Q: What is the target, and where does the binder sit?

A: The target is an NlpC/P60 domain-containing protein from Desulfitobacterium sp., possibly just one domain of it. The site consists mostly of loops, against which a 71-residue minibinder lays two helices. All structures and outcomes here are computed, not measured.

Q: The target sequence is: MPEDNTISVVEASQTASTSLTPRPQTPTQTSVSRSTTGQKSIASTSNQKAAAIISTAKKYIGVNYVWGGTTPSGFDCSGYTQYVFAQNGISLPRISRDQFDKGQAVSFGNLKAGDLVFFSLDNDKVIDHVGIYIGNGEFINASTSKGVTIYPLGSYWKSHFVGAKRVL

The starting binder, our first parent sequence, is: GSSSSLSASEKRRMKNALRREYNKYSARMKAVFAELAKRSGDSEAADHAKPAYMAKIRKIFSRMEELIDRL

This is the structural model for those sequences.
């Protein structure tokens, strides 16, 4: 069975539970773990994780592309995503094709900040590049042309897009 | 071969050498693609052409890494 389904991690969401404790967390009060609030807390947590990922990703703009690179001294495309996500507590596999096996599939029209976006740069439909969608029609990636940089998802990138995955 | 497998550190050294050669080649290609962009007058095409070309080259180098891992 292909593994793509990592059932959504958000399954986590499912787990909760429903009935009993659902509220969004406000916090801090001792009791909190209740009821309808849980749904709001889960959404708020996902937005916070996406913001942290984007903030981390932008710190490394300008770092050179180095094939095999997984640290700020030089990144390749999947080493960059691996590093950014690891700094935020999320482990990704080393190569882009294996990263494509994680998380939930996301269509192009449903991209949200923090989603991984995957491309075939030589247009043979085999994934060879990955970046991070940062909202507003843009993604950040380690490119052999410019190192870590932001590109718009314009016609070139749309025509090379293979798929997206949400791992948050 | 049954008795000639490489150690993990030897495999790592060989793969690092391949990656250094790829990265040197990529750096040399930057100037080539910049010159092509100047002559064509289309810097956006050049910005995309190099990564596409280097993706093909990286696939070749990745196959060499897979062979090294089997040694």
């Amino acid at each position: 069975m292909p593994e793509d389904n990592t059932i959504s991690v958000v399954e986590a969401s499912q787990t909760a539970s429903t009935s009993l404790t659902p509220r969004p967390q406000t916090p801090t009060q001792t009791s909190v773990s209740r009821s309808t609030t849980g749904q709001k807390s889960i959404a708020s947590t996902s937005n916070q994780k996406a913001a942290a990922i984007i903030s981390t990703a932008k710190k490394y703009i300008g770092v050179n592309y180095v094939w095999g690179g997984t640290t700020p001294s030089g990144f390749d495309c999947s080493g960059y995503t691996q590093y950014v996500f690891a700094q935020n507590g999320i482990s990704l596999p080393r190569i882009s094709r294996d990263q494509f096996d994680k998380g939930q599939a996301v269509s192009f029209g449903n991209l949200k900040a923090g989603d991984l976006v995957f491309f075939s740069l030589d247009n043979d439909k085999v994934i060879d590049h990955v970046g991070i969608y940062i909202g507003n029609g843009e993604f950040i990636n380690a490119s052999t042309s410019k190192g870590v940089t932001i590109y718009p998802l314009g016609s070139y990138w749309k025509s090379h897009f293979v798929g997206a995955k949400r791992v948050l | 071969g049954s008795s000639s497998s490489l150690s993990a550190s030897e495999k790592r050294r060989m793969k690092n050498a391949l990656r250094r050669e790829y990265n040197k080649y990529s750096a040399r290609m930057k100037a080539v693609f910049a010159e092509l962009a100047k002559r064509s007058g289309d810097s956006e095409a050049a910005d995309h052409a190099k990564p596409a070309y280097m993706a093909k080259i990286r696939k070749i180098f990745s196959r060499m890494e897979e062979l090294i891992d089997r040694l």

How do they meet?

A: Binder R19, Y22, N23, R58, F61 and E65 surround target W67. Binder D47 forms a salt bridge with target K146, while binder K59 pairs with the target's acidic D122, D124 and D128.

Q: What happens if the binder changes Y to I at position 22, D to W at 47, H to V at 48 and P to L at 51?

A: Computed binding goes down. The mutant sits differently, with W47 and L51 against target I7 and V10, and the former contacts of positions 47, 48 and 51 with target S145, K146 and Y156 disappear. The parent sequence stays.

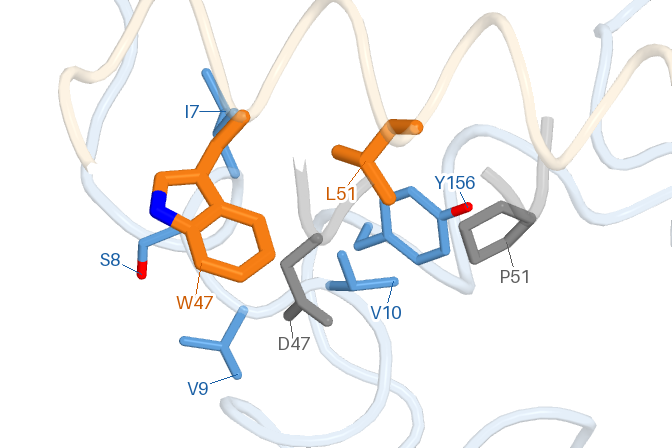
D to W at position 47 and P to L at 51, with the old binder overlaid on the new pose, old side chains gray, new ones orange, and target residues including I7, V10 and Y156 blue. Dashes in these pictures mark polar contacts in a single prediction; the text follows the consensus of the predictions, so the two can differ.

Q: What about D to E at position 47 alone?

A: That is a predicted gain. E47 keeps the backbone hydrogen bond to target S145 and the salt bridge with K146, adds packing against K146 and Y151, and hydrogen-bonds to Y151. The extra methylene probably gives the same charge a better reach. This mutant becomes the parent sequence.

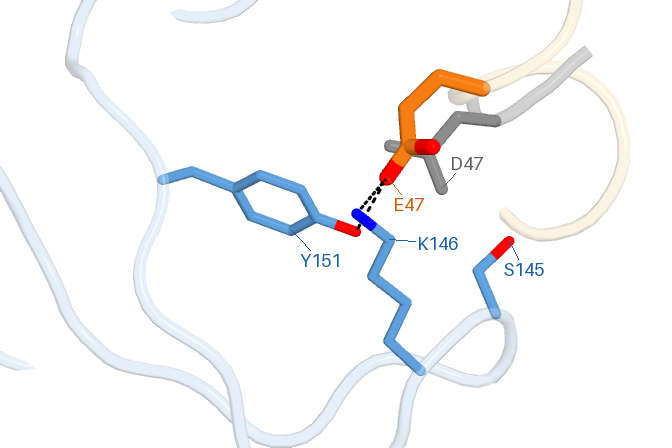
D to E at position 47, with target S145, K146 and Y151.

Q: And E to N at position 47, A to L at 52, F to W at 61 and S to A at 62?

A: Predicted binding is far weaker, and the mutant is dropped. It has no reliable placement on the target. Neutral asparagine cannot keep the salt bridge to target K146, and a larger ring at 61 might crowd target W67, but neither effect is isolated.

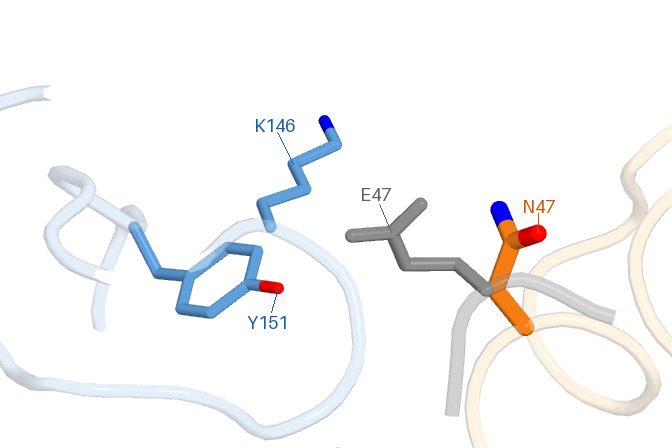
E to N at position 47, overlaid on the earlier pose, with target K146 and Y151.

Q: How does S to K at position 26 fare?

A: It brings a large predicted loss, so the parent sequence keeps its serine. S26 only grazes target T144, and with lysine the binding arrangement becomes uncertain. A long, charged side chain may be hard to accommodate in this particular sequence, though the contacts do not show why.

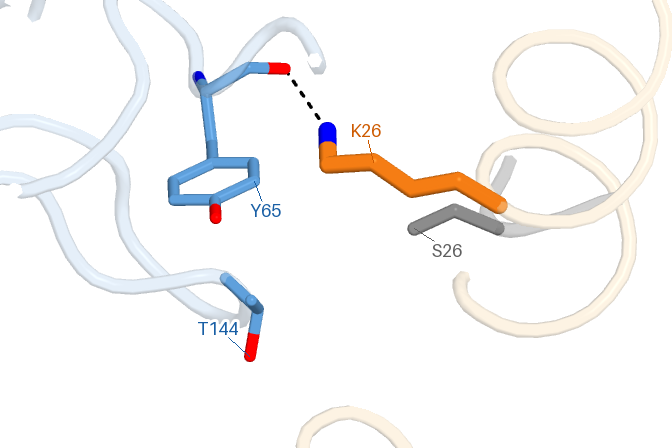
S to K at position 26, beside target Y65 and T144.

Q: Suppose the replacements are R to K at position 19, N to F at 23, A to L at 55 and E to K at 65?

A: Computed binding drops sharply, and none is kept. In the parent sequence, R19, N23 and E65 all touch target W67, and A55 rests on target L121. No dependable complex emerges for the mutant. One possible cause is that phenylalanine's side chain cannot hydrogen-bond to the W67 backbone as asparagine's can.

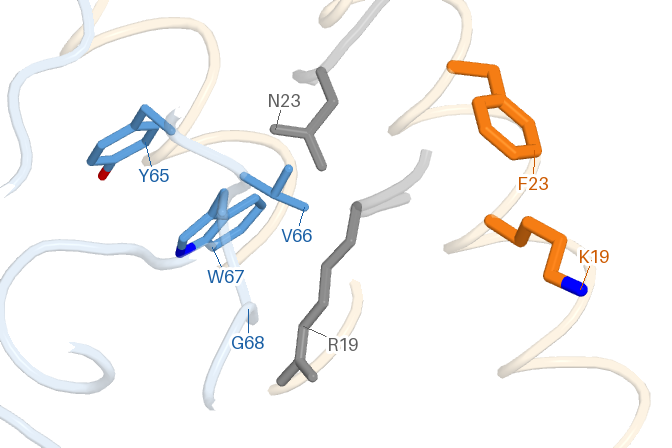
N to F at position 23 and R to K at 19, overlaid on the earlier pose, with target Y65, V66, W67 and G68.

Q: What comes of E to K at position 44, E to I at 47, A to L at 55 and R to Q at 58?

A: The set is expected to reduce affinity greatly, leaving the parent sequence unchanged. It removes the acid that pairs with target K146 and the arginine that contacts target W67 and D128. Either could matter, but the mutant cannot be placed well enough to tell.

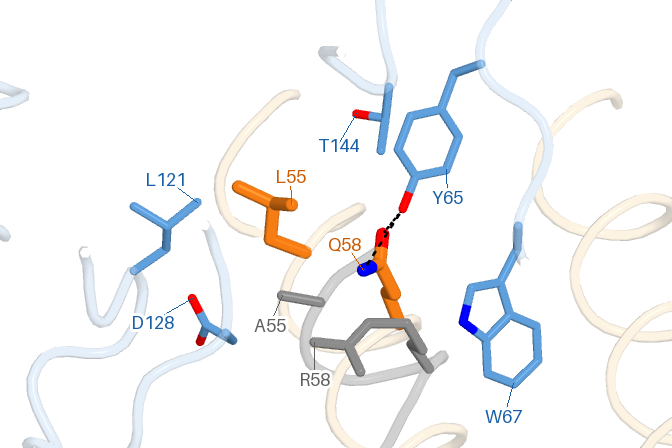
R to Q at position 58 and A to L at 55, with target residues including W67, L121 and D128.

Q: And H to N at position 48 by itself?

A: It is predicted to be harmful, so histidine stays. H48 lies against target Y156 and W157, whereas N48 reaches only Y156. The smaller amide probably covers this aromatic patch less well.

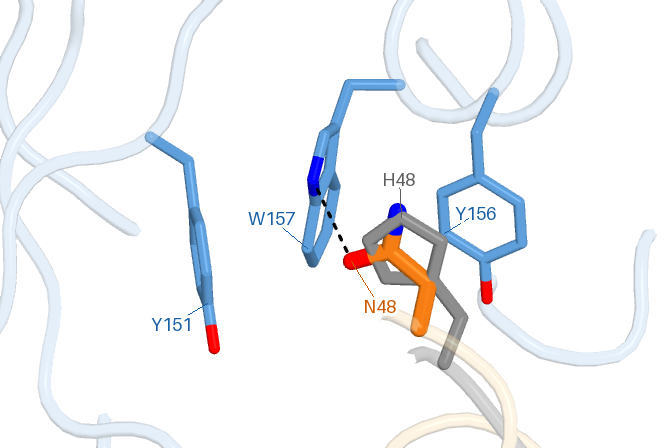
H to N at position 48, with target Y151, Y156 and W157.

Q: What about E to I at position 44 with E to W at 47?

A: Predicted binding is much weaker, and the pair is set aside. Binder E44 only skims target S155 and Y156, while E47 has a salt bridge and hydrogen bonds to lose. That makes position 47 the likelier cause, although the mutant's own contacts are uncertain.

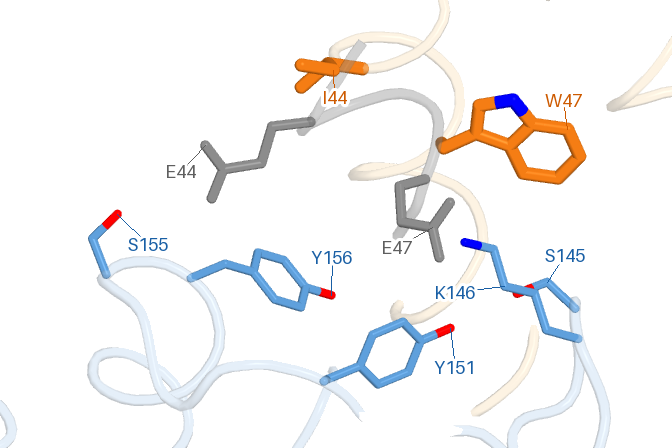
E to W at position 47 and E to I at 44, with target residues including K146, Y151 and Y156.

Q: How about R to Y at position 19 and K to F at 50?

A: Computed binding goes up, and both enter the parent sequence. Y19 covers target W67 and G68 as arginine did, and F50 trades a hydrogen bond to the backbone of target T144 for packing on that residue. Binder L18 now reaches target W67, and binder K30 hydrogen-bonds to the S145 backbone, though binder E47, H48 and P51 each lose some packing. Flat rings may suit these loop surfaces, but the credit belongs to the pair.

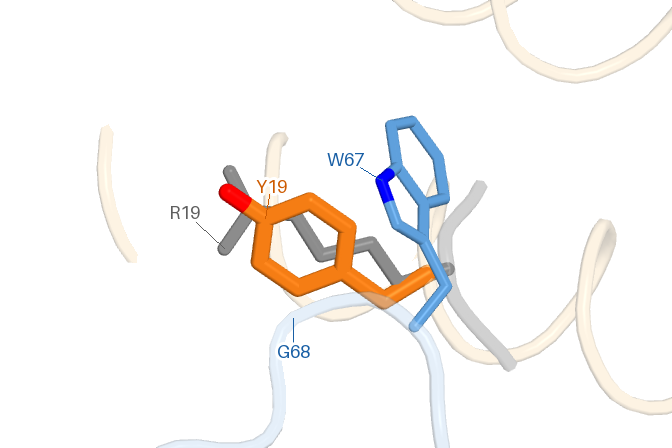
R to Y at position 19, with target W67 and G68.

Q: What follows from K to H at position 30, E to N at 47, F to Y at 50 and F to Y at 61?

A: A predicted loss, so they are not carried forward. The binder shifts, and its L18 leaves target W67. Both tyrosines still pack on the target, but H30 lacks the hydrogen bond to target S145 and N47 lacks the salt bridge to K146. Those missing polar links are plausible causes.

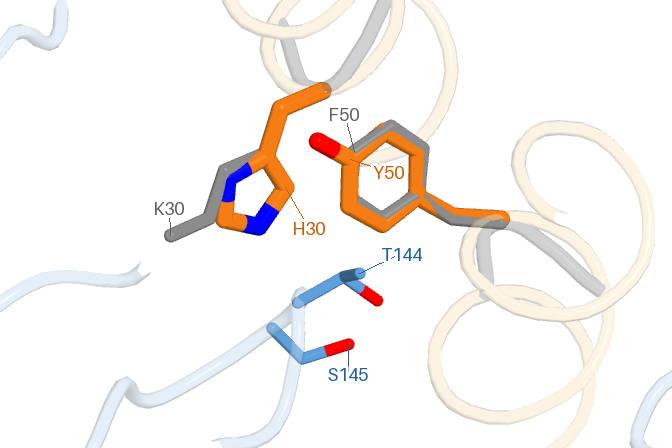
K to H at position 30 and F to Y at 50, with target T144 and S145.

Q: And E to Q at position 47 with S to N at 62?

A: This pair is expected to reduce affinity and is discarded. N62, like serine, hardly meets target W67, while Q47 gives up the salt bridge to target K146. Binder R58 also exchanges its hydrogen bond to target D128 for a salt bridge with D76. Since glutamine is about the size of glutamate, the result suggests that charge matters at 47.

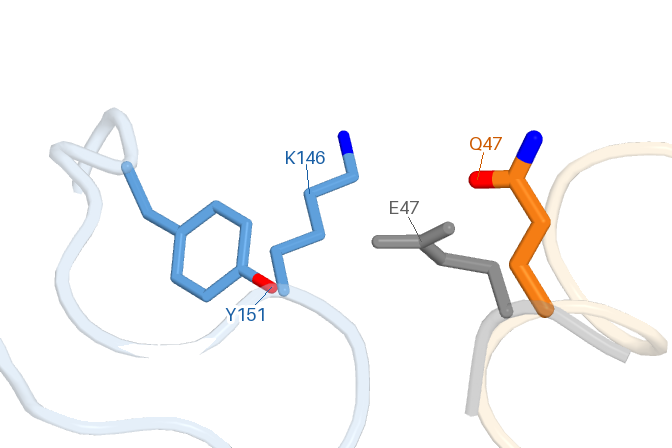
E to Q at position 47, with target K146 and Y151.

Q: What do K to E at position 56 and R to N at 58 do?

A: Computed binding falls, so the parent sequence stands. E56 puts a negative charge beside target D122, which probably repels it. N58 loses the hydrogen bonds to target Y65 and D128 and most of the contact with W67. Binder K59 also loses its salt bridge to D128.

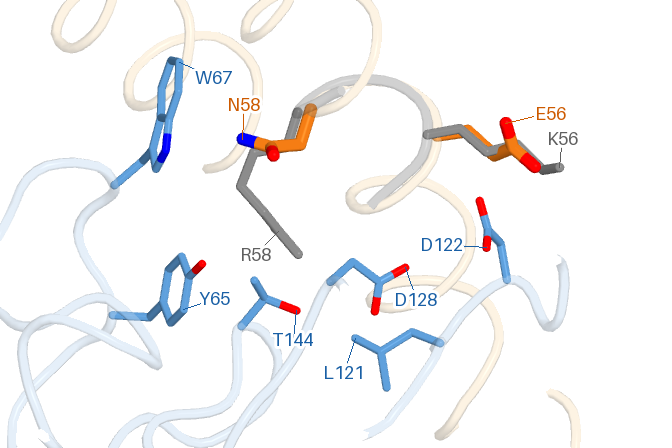
R to N at position 58 and K to E at 56, with target residues including Y65, W67, D122 and D128.

Q: What about Y to I at position 22 and N to P at 23?

A: They are predicted to be very harmful, and neither is kept. I22 still touches target W67, but P23 loses asparagine's packing on V66 and W67 and its hydrogen bond to the W67 backbone. The binder shifts, drawing its L18 and Y19 off W67 as M54 moves on. Proline also lacks a backbone NH and may distort the first helix.

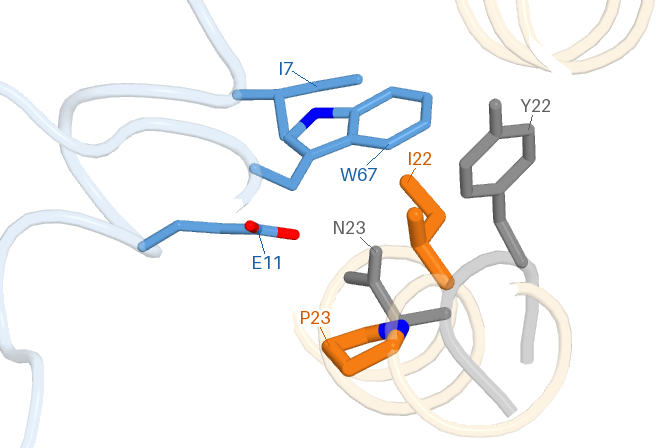
N to P at position 23 and Y to I at 22, with the old binder overlaid on the new pose, and target I7, E11 and W67.

Q: And P to M at position 51 with S to Q at 62?

A: Predicted binding is stronger, and this mutant is the new parent sequence. Both old residues make only marginal contact, whereas M51 settles against target S145 and W157, and Q62 against W67. Binder E47 gains contacts with target S145 and Y151, although binder L18 leaves W67. Longer side chains probably fill spare space, and removing proline may steady the second helix.

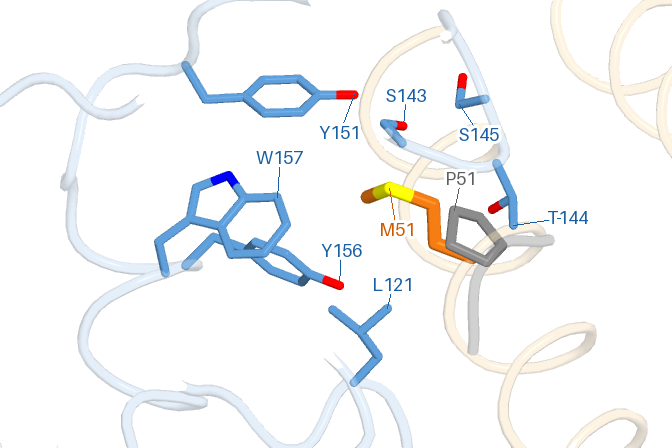
P to M at position 51, with target residues including S145, Y151 and W157.

Q: How do Y to F at position 22 and K to R at 56 compare?

A: They are predicted to be harmless but no real help, so the parent sequence stays. F22 lies on target W67 as tyrosine does, suggesting the hydroxyl is dispensable. R56 keeps the positive charge with less contact to target D122, and binder M54 picks up target T144.

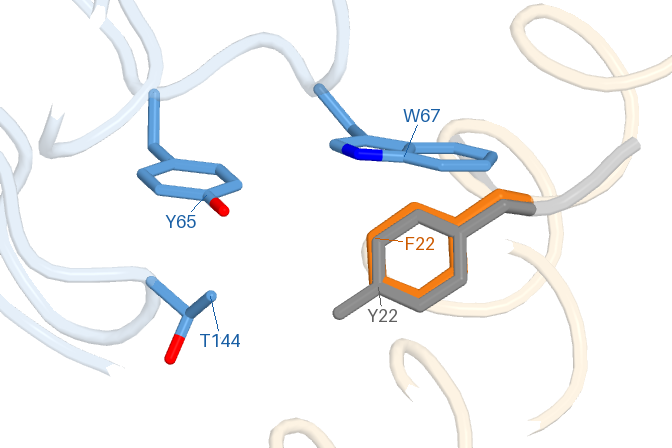
Y to F at position 22, with target Y65, W67 and T144.

Q: What about S to K at position 26, H to R at 48, R to L at 58 and L to R at 67?

A: Together they are expected to enhance affinity, and all join the parent sequence. K26 reaches target Y65 and T144, where serine has no stable contact, and R48 keeps the contact with target Y156. L58 gives up arginine's hydrogen bonds but stays on target W67, whose ring may suit a nonpolar partner. Binder position 67 makes no lasting contact before or after. Elsewhere, binder E65 gains packing on W67, and K30 loses its packing on target S145.

Lysine at 26 is a large predicted loss by itself in an earlier parent sequence. Changed neighbors may now make room for it, or the other replacements may outweigh its cost.

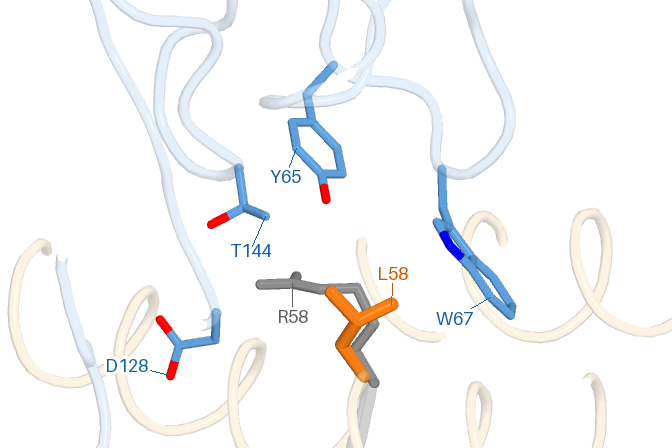
R to L at position 58, with target Y65, W67, D128 and T144.

Q: And A to F at position 55 with K to M at 56?

A: Computed binding goes down, and the pair is not adopted. F55 spreads beyond target D128 onto L121 and D122, but M56 loses touch with D122. Binder K59 also loses its hydrogen bond to target V126 and its packing on V126 and D128. The ring may crowd that lysine, while methionine removes a positive charge beside an acidic patch.

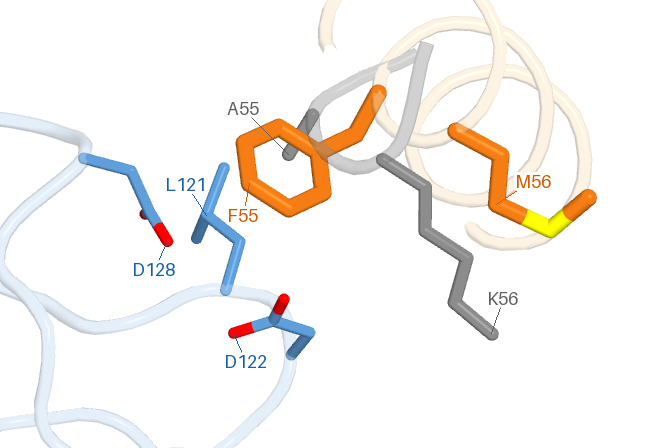
A to F at position 55 and K to M at 56, with target L121, D122 and D128.

Q: Which design is best overall?

A: The one carrying Y19, K26, E47, R48, F50, M51, L58, Q62 and R67. Its predicted binding is far stronger than the starting binder's, and its interface is modelled with confidence.

Its sequence is: GSSSSLSASEKRRMKNALYREYNKYKARMKAVFAELAKRSGDSEAAERAFMAYMAKILKIFQRMEERIDRL

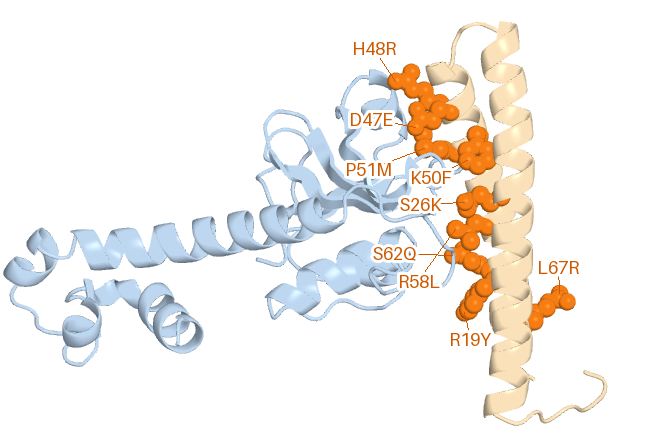
The whole final complex, with the target pale blue, the binder pale orange and side chains that differ from the start as orange spheres.

Q: So what does this target want from a binder?

A: The predictions favor enclosing target W67 with aromatic and nonpolar side chains, here binder Y19, Y22, L58 and F61, with E65 alongside and N23 hydrogen-bonding to the target backbone.

Around target T144 to K146, they favor glutamate at binder position 47, the only predicted gain traced to a single replacement. Binder F50 and M51 add packing nearby, K30 supplies a hydrogen bond, and R48 rests on target Y156. The target's acidic D122, D124 and D128 appear to suit positive charges at binder positions 56 and 59, with a small residue at 55. Binder E66 adds a salt bridge to target R97.

The predictions argue against removing the charge at binder position 47, or using asparagine at 48, proline at 23, an acid at 56 or bulk at 55, though most of that evidence comes from combined replacements. Lysine at 26 is favored only in the company of other changes.